# Mutating a nanobody against a dinitrogenase iron-molybdenum cofactor biosynthesis domain

The target was a dinitrogenase iron-molybdenum cofactor biosynthesis domain-containing protein from Bacteroidales.

Target sequence: MYRIAIASSNGENVDLHFAQAASFLIYEITKDGVDFIDDRPVVLPEKEHVHNEENMDAVIELLNDCVAVFVLKIGMRSSRQLYARGLKSFEVSYPLHHIFRTLVDNLQRGKIKVL

Starting nanobody, numbered sequentially rather than by an antibody scheme: QVQLVESGGGSVQAGGSLRLSCAASGKTDSISRMGWFRQAPGKEREGVAALLTLFNQPYYADSVKGRFTVSLDNAKNTVYLQMNSLKPEDTALYYCAAHLSAYSFDQLSDAVDYWGQGTQVTVSA

Predicted complex (target, then binder):
Amino acid sequence: MYRIAIASSNGENVDLHFAQAASFLIYEITKDGVDFIDDRPVVLPEKEHVHNEENMDAVIELLNDCVAVFVLKIGMRSSRQLYARGLKSFEVSYPLHHIFRTLVDNLQRGKIKVL
Amino acid sequence: QVQLVESGGGSVQAGGSLRLSCAASGKTDSISRMGWFRQAPGKEREGVAALLTLFNQPYYADSVKGRFTVSLDNAKNTVYLQMNSLKPEDTALYYCAAHLSAYSFDQLSDAVDYWGQGTQVTVSA
């Protein structure tokens, strides 16, 4: 099993840019299905409205139990910084249920690469 | 630690078809996106098509949409590029590419982690 973070305003679609997401929805993926874990707000310095390089440590700490983040858009530099710290980023616009089915099916099929 | 081997290049007259193959070996479970780039003489290398492997989601350059199809055989770790309705301007050296990051297609050149050696496609008028 593993955890993922999703940038979603409504819990149904990936619809938020990484830099503009005020929070991330956390889900745990198992062979039996998907469990909602929590909604983790991003706490930024008061003068900043978006994520940047100086804020990347805070986001990585916030998502330190996750292996992947699903967002509508992410800059290449941010994506590479996340990857270097063990967090894969996926730029997608799918409904969450499509993501969940794909990931659960991969676990049920015993695939080595689940992400 | 990923090796990419292209095949299927060749010469064809305009309007013809070719199918390129790229077999991946090594630590292929680390690959998030596979795709194709091309470079014509005197031009910069450009992205042609890519596939987000987790979701089997294709992306295409505007110049090839509707003519080219990228697909993946997961059992063989092989990505294909079916090229139909070929034009002389499609003449180029075609490279297979693999990405560890699932970044957007329009920035693939900066995110490419492994390249193949290339296969020549020549389209005569």
């Amino acid at each position: 099993m593993y955890r993922i973070a999703i940038a979603s305003s409504n819990g149904e679609n990936v619809d938020l840019h990484f830099a503009q997401a005020a929070s991330f929805l956390i889900y745990e993926i198992t062979k039996d299905g998907v469990d909602f874990i929590d909604d983790r707000p991003v706490v930024l310095p008061e003068k900043e409205h978006v994520h940047n390089e100086e804020n990347m440590d805070a986001v990585i700490e916030l998502l330190n139990d996750c292996v992947a983040v699903f967002v509508l858009k992410i800059g290449m530099r941010s994506s590479r910084q996340l990857y270097a710290r063990g967090l894969k980023s996926f730029e997608v616009s799918y409904p969450l249920h499509h993501i969940f089915r794909t990931l659960v099916d991969n676990l049920q099929r015993g695939k080595i690469k689940v992400l | 630690q990923v090796q990419l081997v292209e095949s299927g290049g060749g010469s064809v007259q305009a309007g013809g078809s070719l199918r390129l193959s790229c077999a991946a070996s090594g630590k292929t479970d680390s690959i998030s996106r596979m795709g194709w780039f091309r470079q014509a003489p005197g031009k910069e290398r450009e992205g042609v098509a890519a596939l987000l492997t987790l979701f089997n989601q294709p992306y295409y350059a505007d110049s090839v949409k509707g003519r080219f199809t990228v697909s993946l055989d997961n059992a063989k770790n092989t990505v294909y590029l079916q090229m139909n309705s070929l034009k002389p301007e499609d003449t180029a050296l075609y490279y297979c590419a693999a990405h560890l990051s699932a970044y957007s297609f329009d920035q693939l050149s900066d995110a490419v982690d492994y390249w193949g050696q290339g296969t020549q496609v020549t389209v005569s008028a």

All structures and binding effects here were computed predictions, not measurements.

## I31→T

Binder I31 lay in CDR1, with unknown contacts because the starting design could not be placed confidently on the target. The mutation improved predicted binding, and this mutant became the parent, the design on which further mutations were made. T31 only grazed target K88, too little to explain the gain.

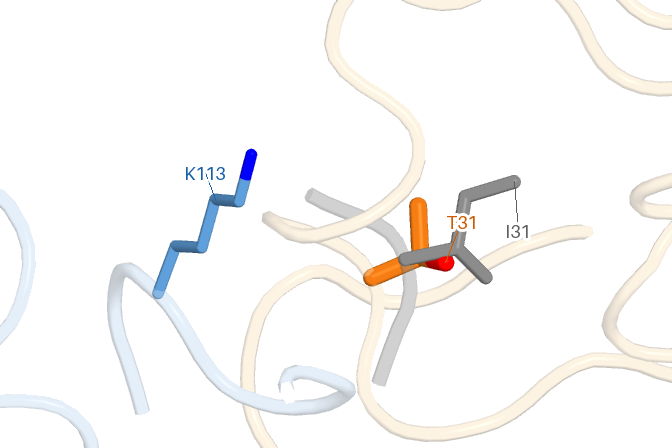
I31→T with target K113, showing the old side chain in gray, the new one in orange and target residues in blue. In every panel, a dashed line is a polar contact in that particular model; a bond that most other predictions lack is treated as absent in the text.

## T53→I

Binder T53, in CDR2, had no consistent contact with the target. The prediction was an improved binder, which became the parent. I53 packed against target V114, while binder D29 stopped doing so. A hydrophobic side chain was probably a better neighbor for valine than a charged one.

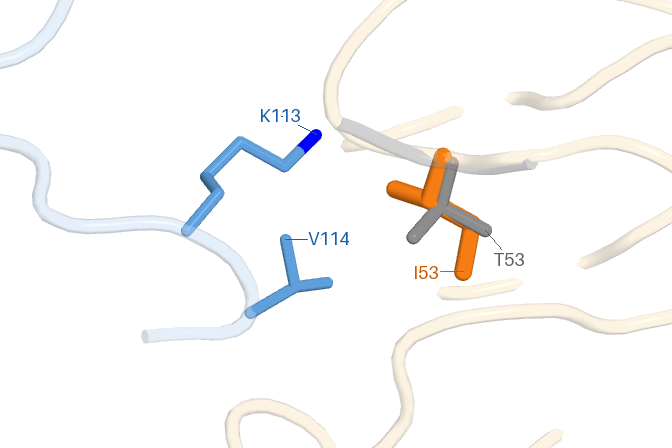
T53→I with target K113 and V114.

## S32→T/L52→T

Binder S32 in CDR1 brushed target K88, F90 and V114, and L52 in CDR2 brushed target F90, V92 and Y94. There was reason to expect much weaker binding from this pair, so the parent stayed. The mutant had no reliable pose. Branching near the backbone may have disturbed either loop, but the mutations could not be judged separately.

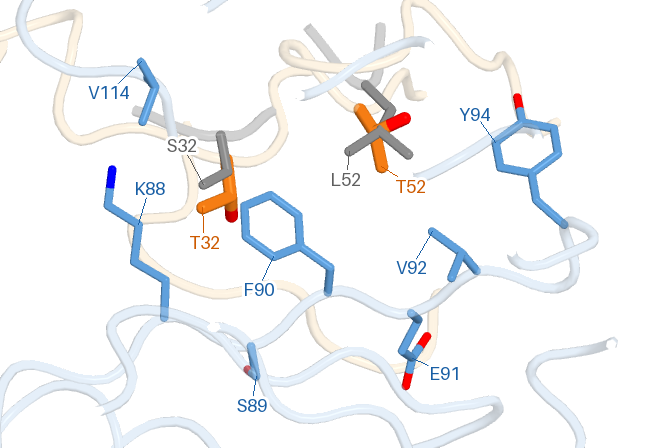
S32→T/L52→T with target K88, F90, V92, Y94 and V114.

## S30→D/S101→N

Binder S30 in CDR1 hydrogen-bonded through its backbone to target K88. S101 in CDR3 lay lightly against target S79, Y83, K88 and S89. With both mutations, binding was likely to be better, and they were carried forward.

D30 kept the backbone bond. N101 packed on target Y83 and hydrogen-bonded to S79 and S89, including the S89 backbone. Binder D29 also gained packing on target K113, and binder Y103 a hydrogen bond to target S79. Asparagine's longer reach and its ability to donate and accept hydrogen bonds offered a plausible explanation, though neither mutation was tested alone.

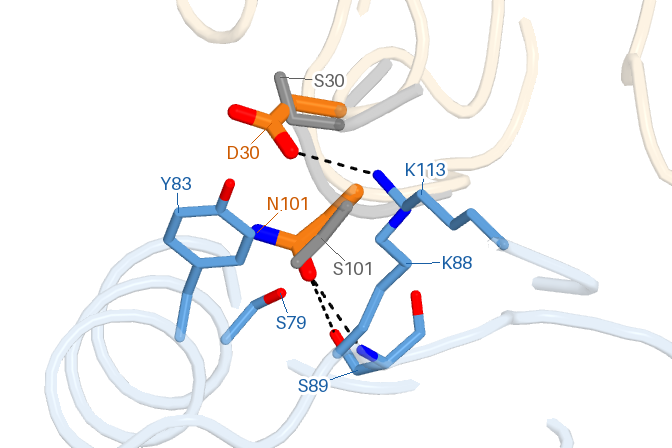
S30→D/S101→N with target S79, Y83, K88 and S89.

## L100→F/N101→P

In CDR3, binder L100 and N101 both packed on target Y83, and N101 bonded to target S79 and S89. Against the parent, the mutant lost heavily on predicted binding and was dropped. No dependable pose emerged. Proline cannot replace asparagine's side-chain hydrogen bonds and restricts the backbone, but the bulkier F100 may also have contributed.

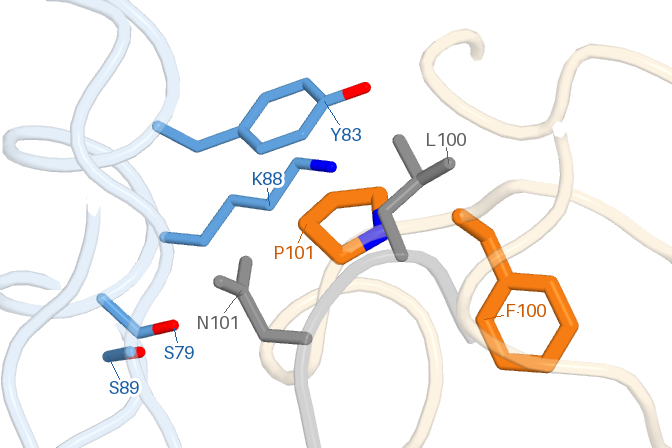
L100→F/N101→P with target S79, Y83, K88 and S89.

## L54→F

Binder L54 in CDR2 nestled among target F70, F90, T102, L103 and L115. Phenylalanine severely impaired predicted binding, and leucine stayed. The mutant could not be positioned with confidence. Both residues are hydrophobic, so the likely problem was shape: a broad, flat ring may not have fitted where branched leucine did.

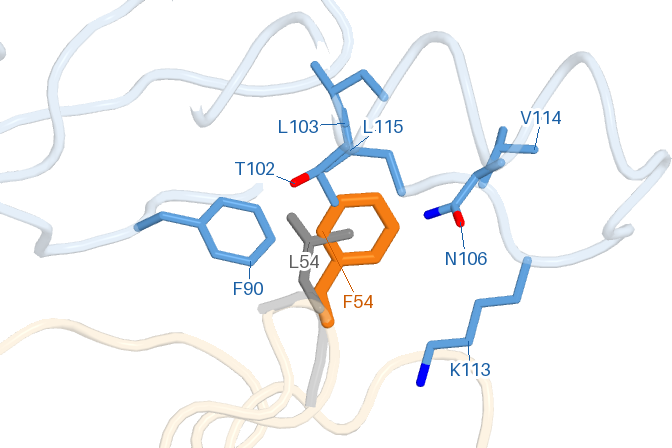
L54→F with target F90, T102, L103, N106 and L115.

## D29→S/F55→W/L100→Y/A111→F

Binder D29 packed on target K113, and F55 in CDR2 on target F70, Y94, H98, I99 and T102. In CDR3, L100 rested on target Y83 and A111 on target M76. The computed verdict was a greatly impaired binder, and the parent stood. There was no trustworthy pose. The larger side chains at 55, 100 and 111 could have crowded the interface, but no single mutation could be blamed.

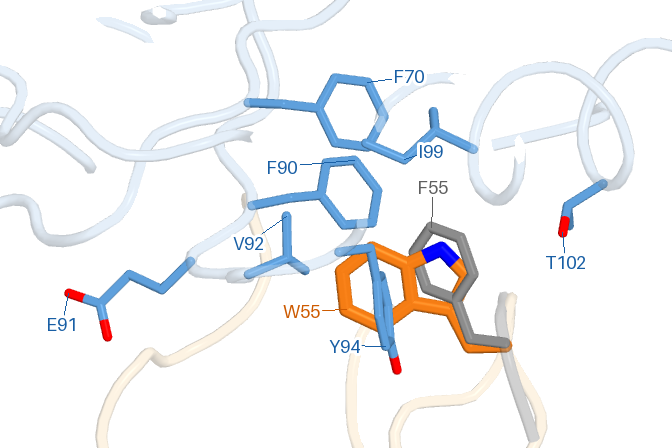
F55→W, with the mutant laid onto the parent's pose, beside target F70, F90, Y94, I99 and T102.

## A102→T/D110→K

In CDR3, binder A102 made backbone-to-backbone hydrogen bonds with target strand residues S89 and E91 and packed on F90. The backbone of binder D110 bonded to target R80. Weaker binding was expected of this mutant, which was set aside.

T102 merely grazed target S79 and S89, and K110 target M76 and R80. Binder D29 lost its packing on target K113, and binder S104 its bond to target K73. Threonine may have upset the backbone pairing, or lysine may have been repelled by R80.

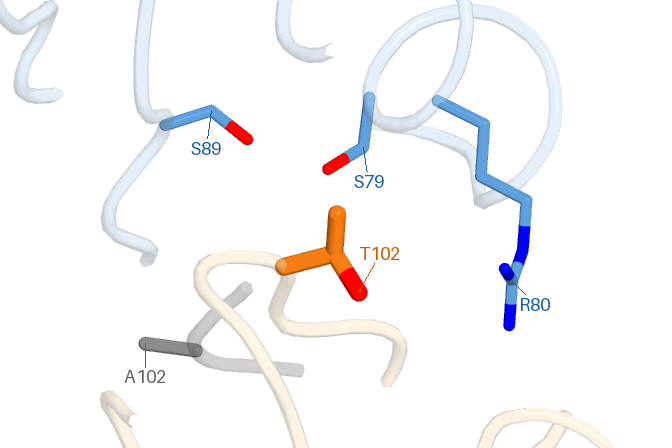
A102→T, with the parent laid onto the mutant's pose, beside target S79, R80 and S89.

## F55→Q

Binder F55 lay against target F70, Y94, H98, I99 and T102. With glutamine, binding was likely to be far poorer, so phenylalanine stayed. No convincing pose remained. A flexible polar amide was presumably a poor substitute for a ring on this largely aromatic and hydrophobic patch.

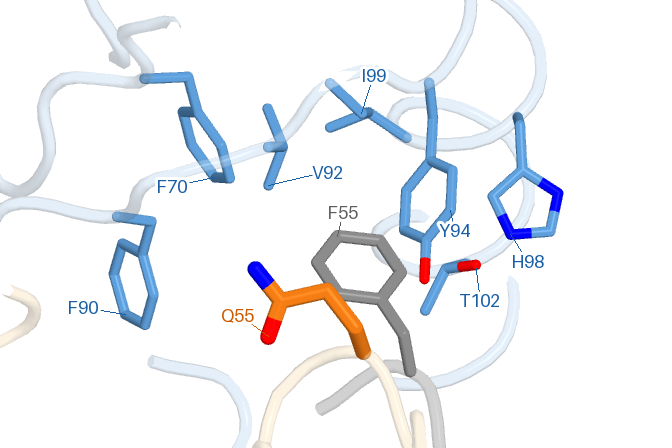
F55→Q with target F70, Y94, H98, I99 and T102.

## S32→Y

In the current parent, binder S32 hydrogen-bonded to target K88. The mutant lost to that parent on predicted binding and was not kept.

Y32 packed on target F90 and bonded to the E91 backbone, and binder F55 reached target V92. Binder D30 traded its backbone bond to target K88 for packing and a salt bridge. However, binder A102 lost its backbone pairing with target E91, and binder Y103 its bond to target S79. The new contacts apparently did not repay the loss of the original hydrogen bonds.

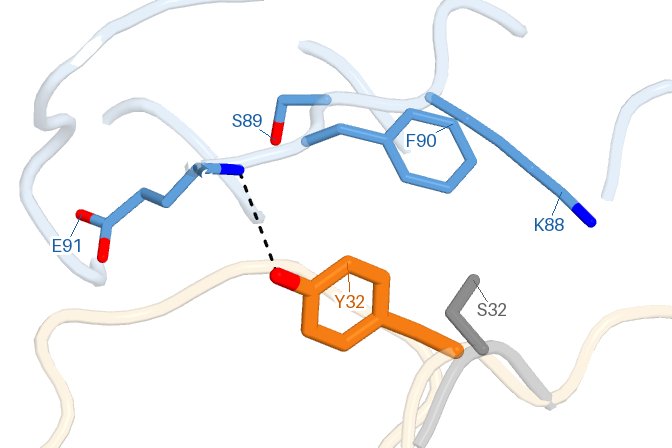
S32→Y with target K88, S89, F90 and E91.

## A102→Y

Binder A102 paired its backbone with target S89 and E91 and packed on F90. Tyrosine impaired predicted binding, and alanine was retained.

Y102 packed on target F90, E91 and V92 but kept only the E91 backbone pairing. Binder D30 gained contact with target Y83, while D29 left target K113. The threonine-containing mutant had also lost pairing, which suggested that a small residue let this backbone lie close to the target strand.

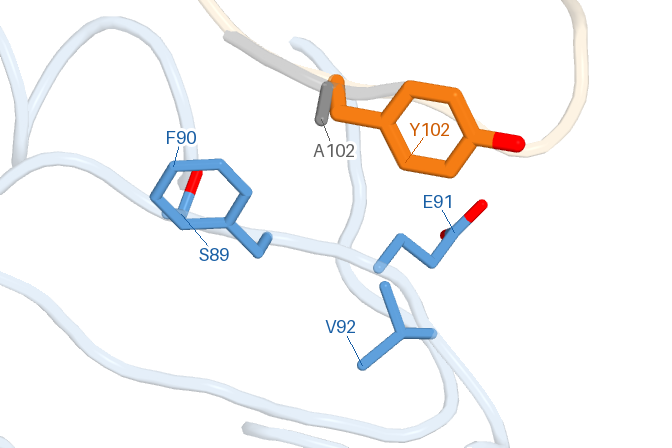
A102→Y with target S89, F90, E91 and V92.

## S32→W

Binder S32 supplied a hydrogen bond to target K88. The prediction for tryptophan was a severely impaired binder, and the parent was unchanged.

The pose shifted, and W32 found no lasting contact. Binder D30 gained a salt bridge to target K111, and T31 packed on target F90. Lost were the contacts of binder D29 with target K113, the D30 backbone with target K88, and L54 with target F90. The large ring probably could not be accommodated in the original pose.

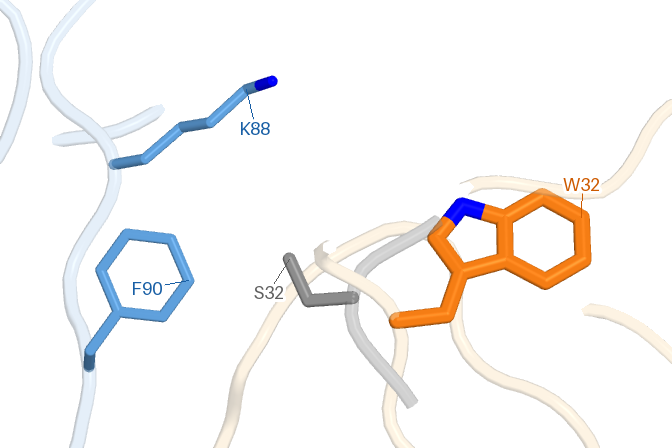
S32→W with target K88 and F90.

## S32→R/S104→T/V112→I/D113→Y

Binder S32 bonded to target K88. In CDR3, S104 bonded to target K73 and, through its backbone, to E91. Binder V112 grazed target R80, with which binder D113 formed a salt bridge. Much weaker binding was expected, and all four mutations were discarded. The mutant lacked a credible pose. Placing arginine near K88 and removing the acidic partner of R80 were both plausible causes, but neither was isolated.

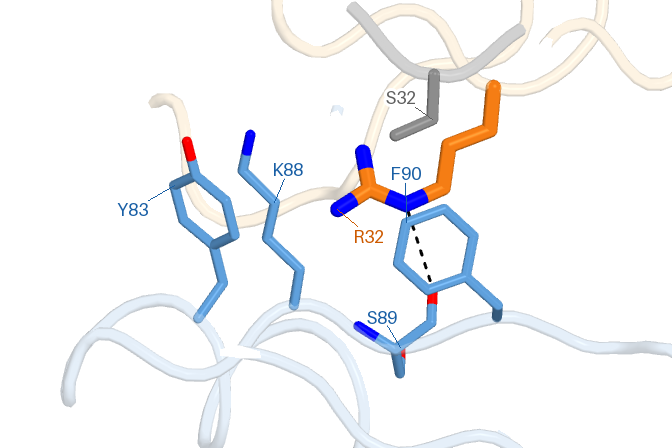
S32→R with target Y83, K88, S89 and F90.

## S32→G

This mutation removed the binder hydroxyl that bonded to target K88. Binding was likely to be poorer, and serine stayed.

G32 only brushed target V114. Binder D30 gained contact with target Y83 and exchanged its backbone bond to K88 for a salt bridge. Binder F55 lost target H98, and binder S104 lost target K73. Since both smaller and larger replacements fared worse, the position seemed to need serine's combination of small size and hydrogen bonding.

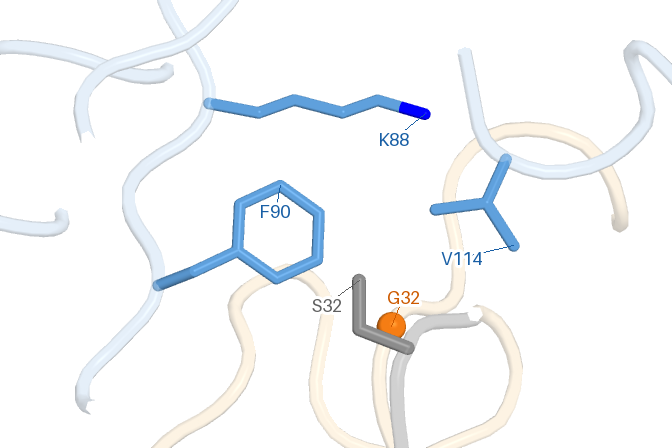
S32→G with target K88, F90 and V114.

## D29→F/T31→I/S109→I/A111→G

Binder D29 packed on target K113, and A111 on target M76. T31 in CDR1 and S109 in CDR3 had no persistent target contacts. The mutant beat the parent on predicted binding and replaced it.

The new residues touched little. F29 grazed target K88, K113 and V114, I31 grazed V114, G111 grazed M76 and R80, and I109 made no regular contact. Elsewhere, binder D30 bonded to target Y83, I53 packed on target I112, and L54 reached target N106, although F55 lost target H98. The benefit may have been indirect and could not be assigned to one mutation. The return of I31 showed that threonine there was not essential.

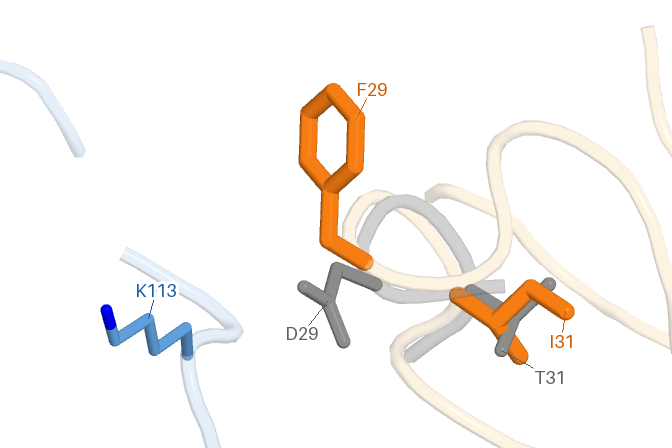
D29→F/T31→I with target K113.

## F55→L

Binder F55 now packed on target F70, Y94, I99 and T102. Leucine sharply impaired predicted binding and was not adopted.

L55 touched target V92, Y94 and T102 but not F70 or I99. Binder L54 gained target F70 while losing T102 and N106, and binder I53 lost target I112. Taken with the glutamine result, this suggested that the patch needed the ring's size and shape as well as its hydrophobicity.

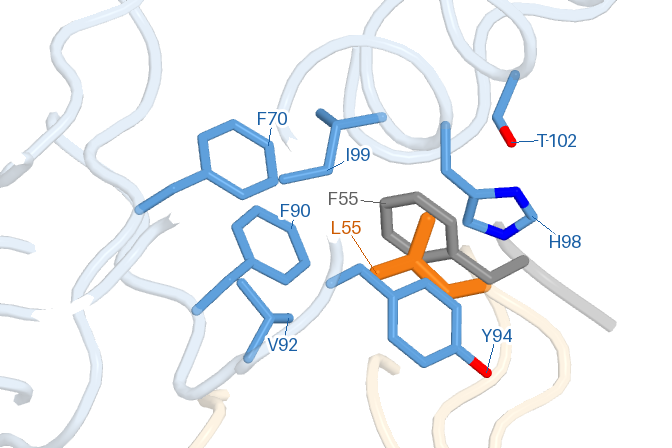
F55→L with target F70, V92, Y94, I99 and T102.

## L54→M

Binder L54 packed on target F90, T102, L103, N106 and V114. The modelled verdict was a much poorer binder, so leucine remained.

M54 kept target F90, L103 and V114 but lost T102 and N106. Binder I53 and framework residue N74 both lost target I112, and N74 also lost its bond to the target K111 backbone. As with phenylalanine, a different hydrophobic shape apparently could not reproduce leucine's fit.

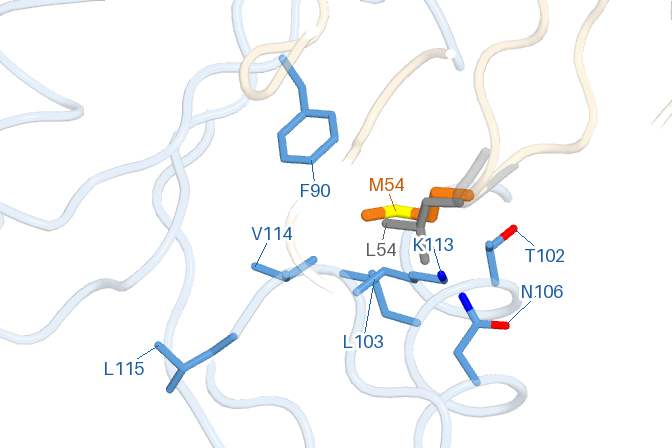
L54→M with target F90, T102, L103, N106 and V114.

## Q107→K

Binder Q107 in CDR3 packed on target M76. There was reason to expect stronger binding with lysine, and the mutation was kept.

K107 still packed on M76 and added packing and a salt bridge with target E91, while binder F55 gained target F90. There were costs: K107 lay near the like-charged target K73, and binder D106 near target E91. Binder N74 lost target I112, N101 its bond to target S79, and D113 its salt bridge to target R80. The new pairing with E91 probably helped outweigh these.

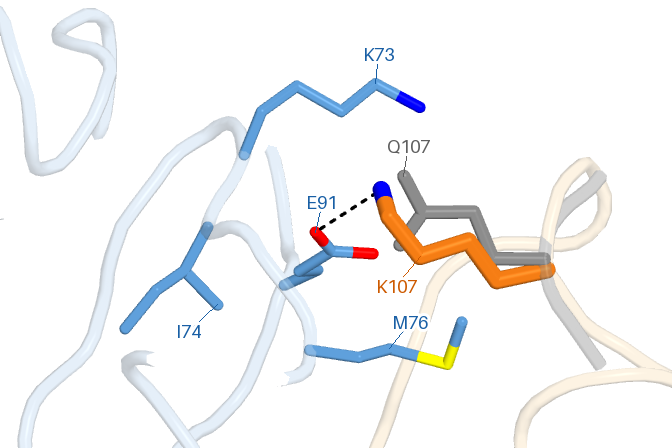
Q107→K with target K73, M76 and E91.

## The final design and what the predictions favored

The Q107→K mutant was the best design overall, with a confidently modelled interface and far better predicted binding than the start. It carried D29→F/S30→D/T53→I/S101→N/Q107→K/S109→I/A111→G.

Final sequence: QVQLVESGGGSVQAGGSLRLSCAASGKTFDISRMGWFRQAPGKEREGVAALLILFNQPYYADSVKGRFTVSLDNAKNTVYLQMNSLKPEDTALYYCAAHLNAYSFDKLIDGVDYWGQGTQVTVSA

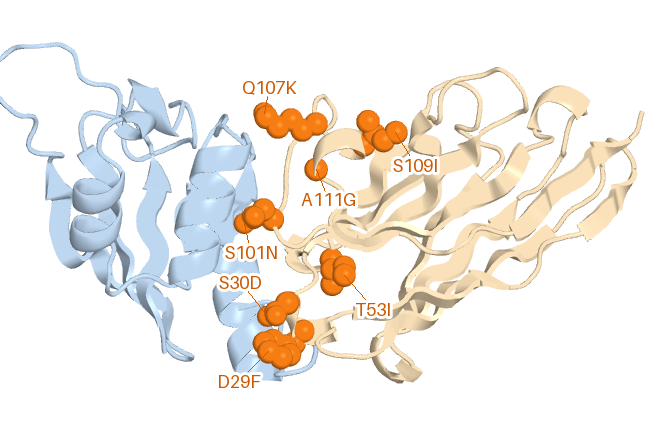
The whole final complex, with the target pale blue, the binder pale orange and side chains that differ from the start as orange spheres.

The predictions favored closely fitted hydrophobic residues in CDR2: leucine at binder 54 against target F90, T102 and L103, phenylalanine at 55 against target F70, Y94 and I99, and isoleucine at 53 against target V114. In CDR1, they favored a small hydrogen-bonding serine at 32, facing target K88.

In CDR3, they favored alanine at binder 102, whose backbone paired with target S89 and E91. Asparagine at 101, introduced together with D30, suited target Y83 and S89, and lysine at 107 complemented target E91. Binder Y103 on target M76 and S79, and S104 and D106 at target K73, also carried the interface, though none was varied alone.

The changes to avoid were reshaping binder 54, removing the ring at 55, enlarging 102, and either enlarging or removing the side chain at 32. Extra contacts did not improve predicted binding when they came at the cost of backbone pairing with the target strand.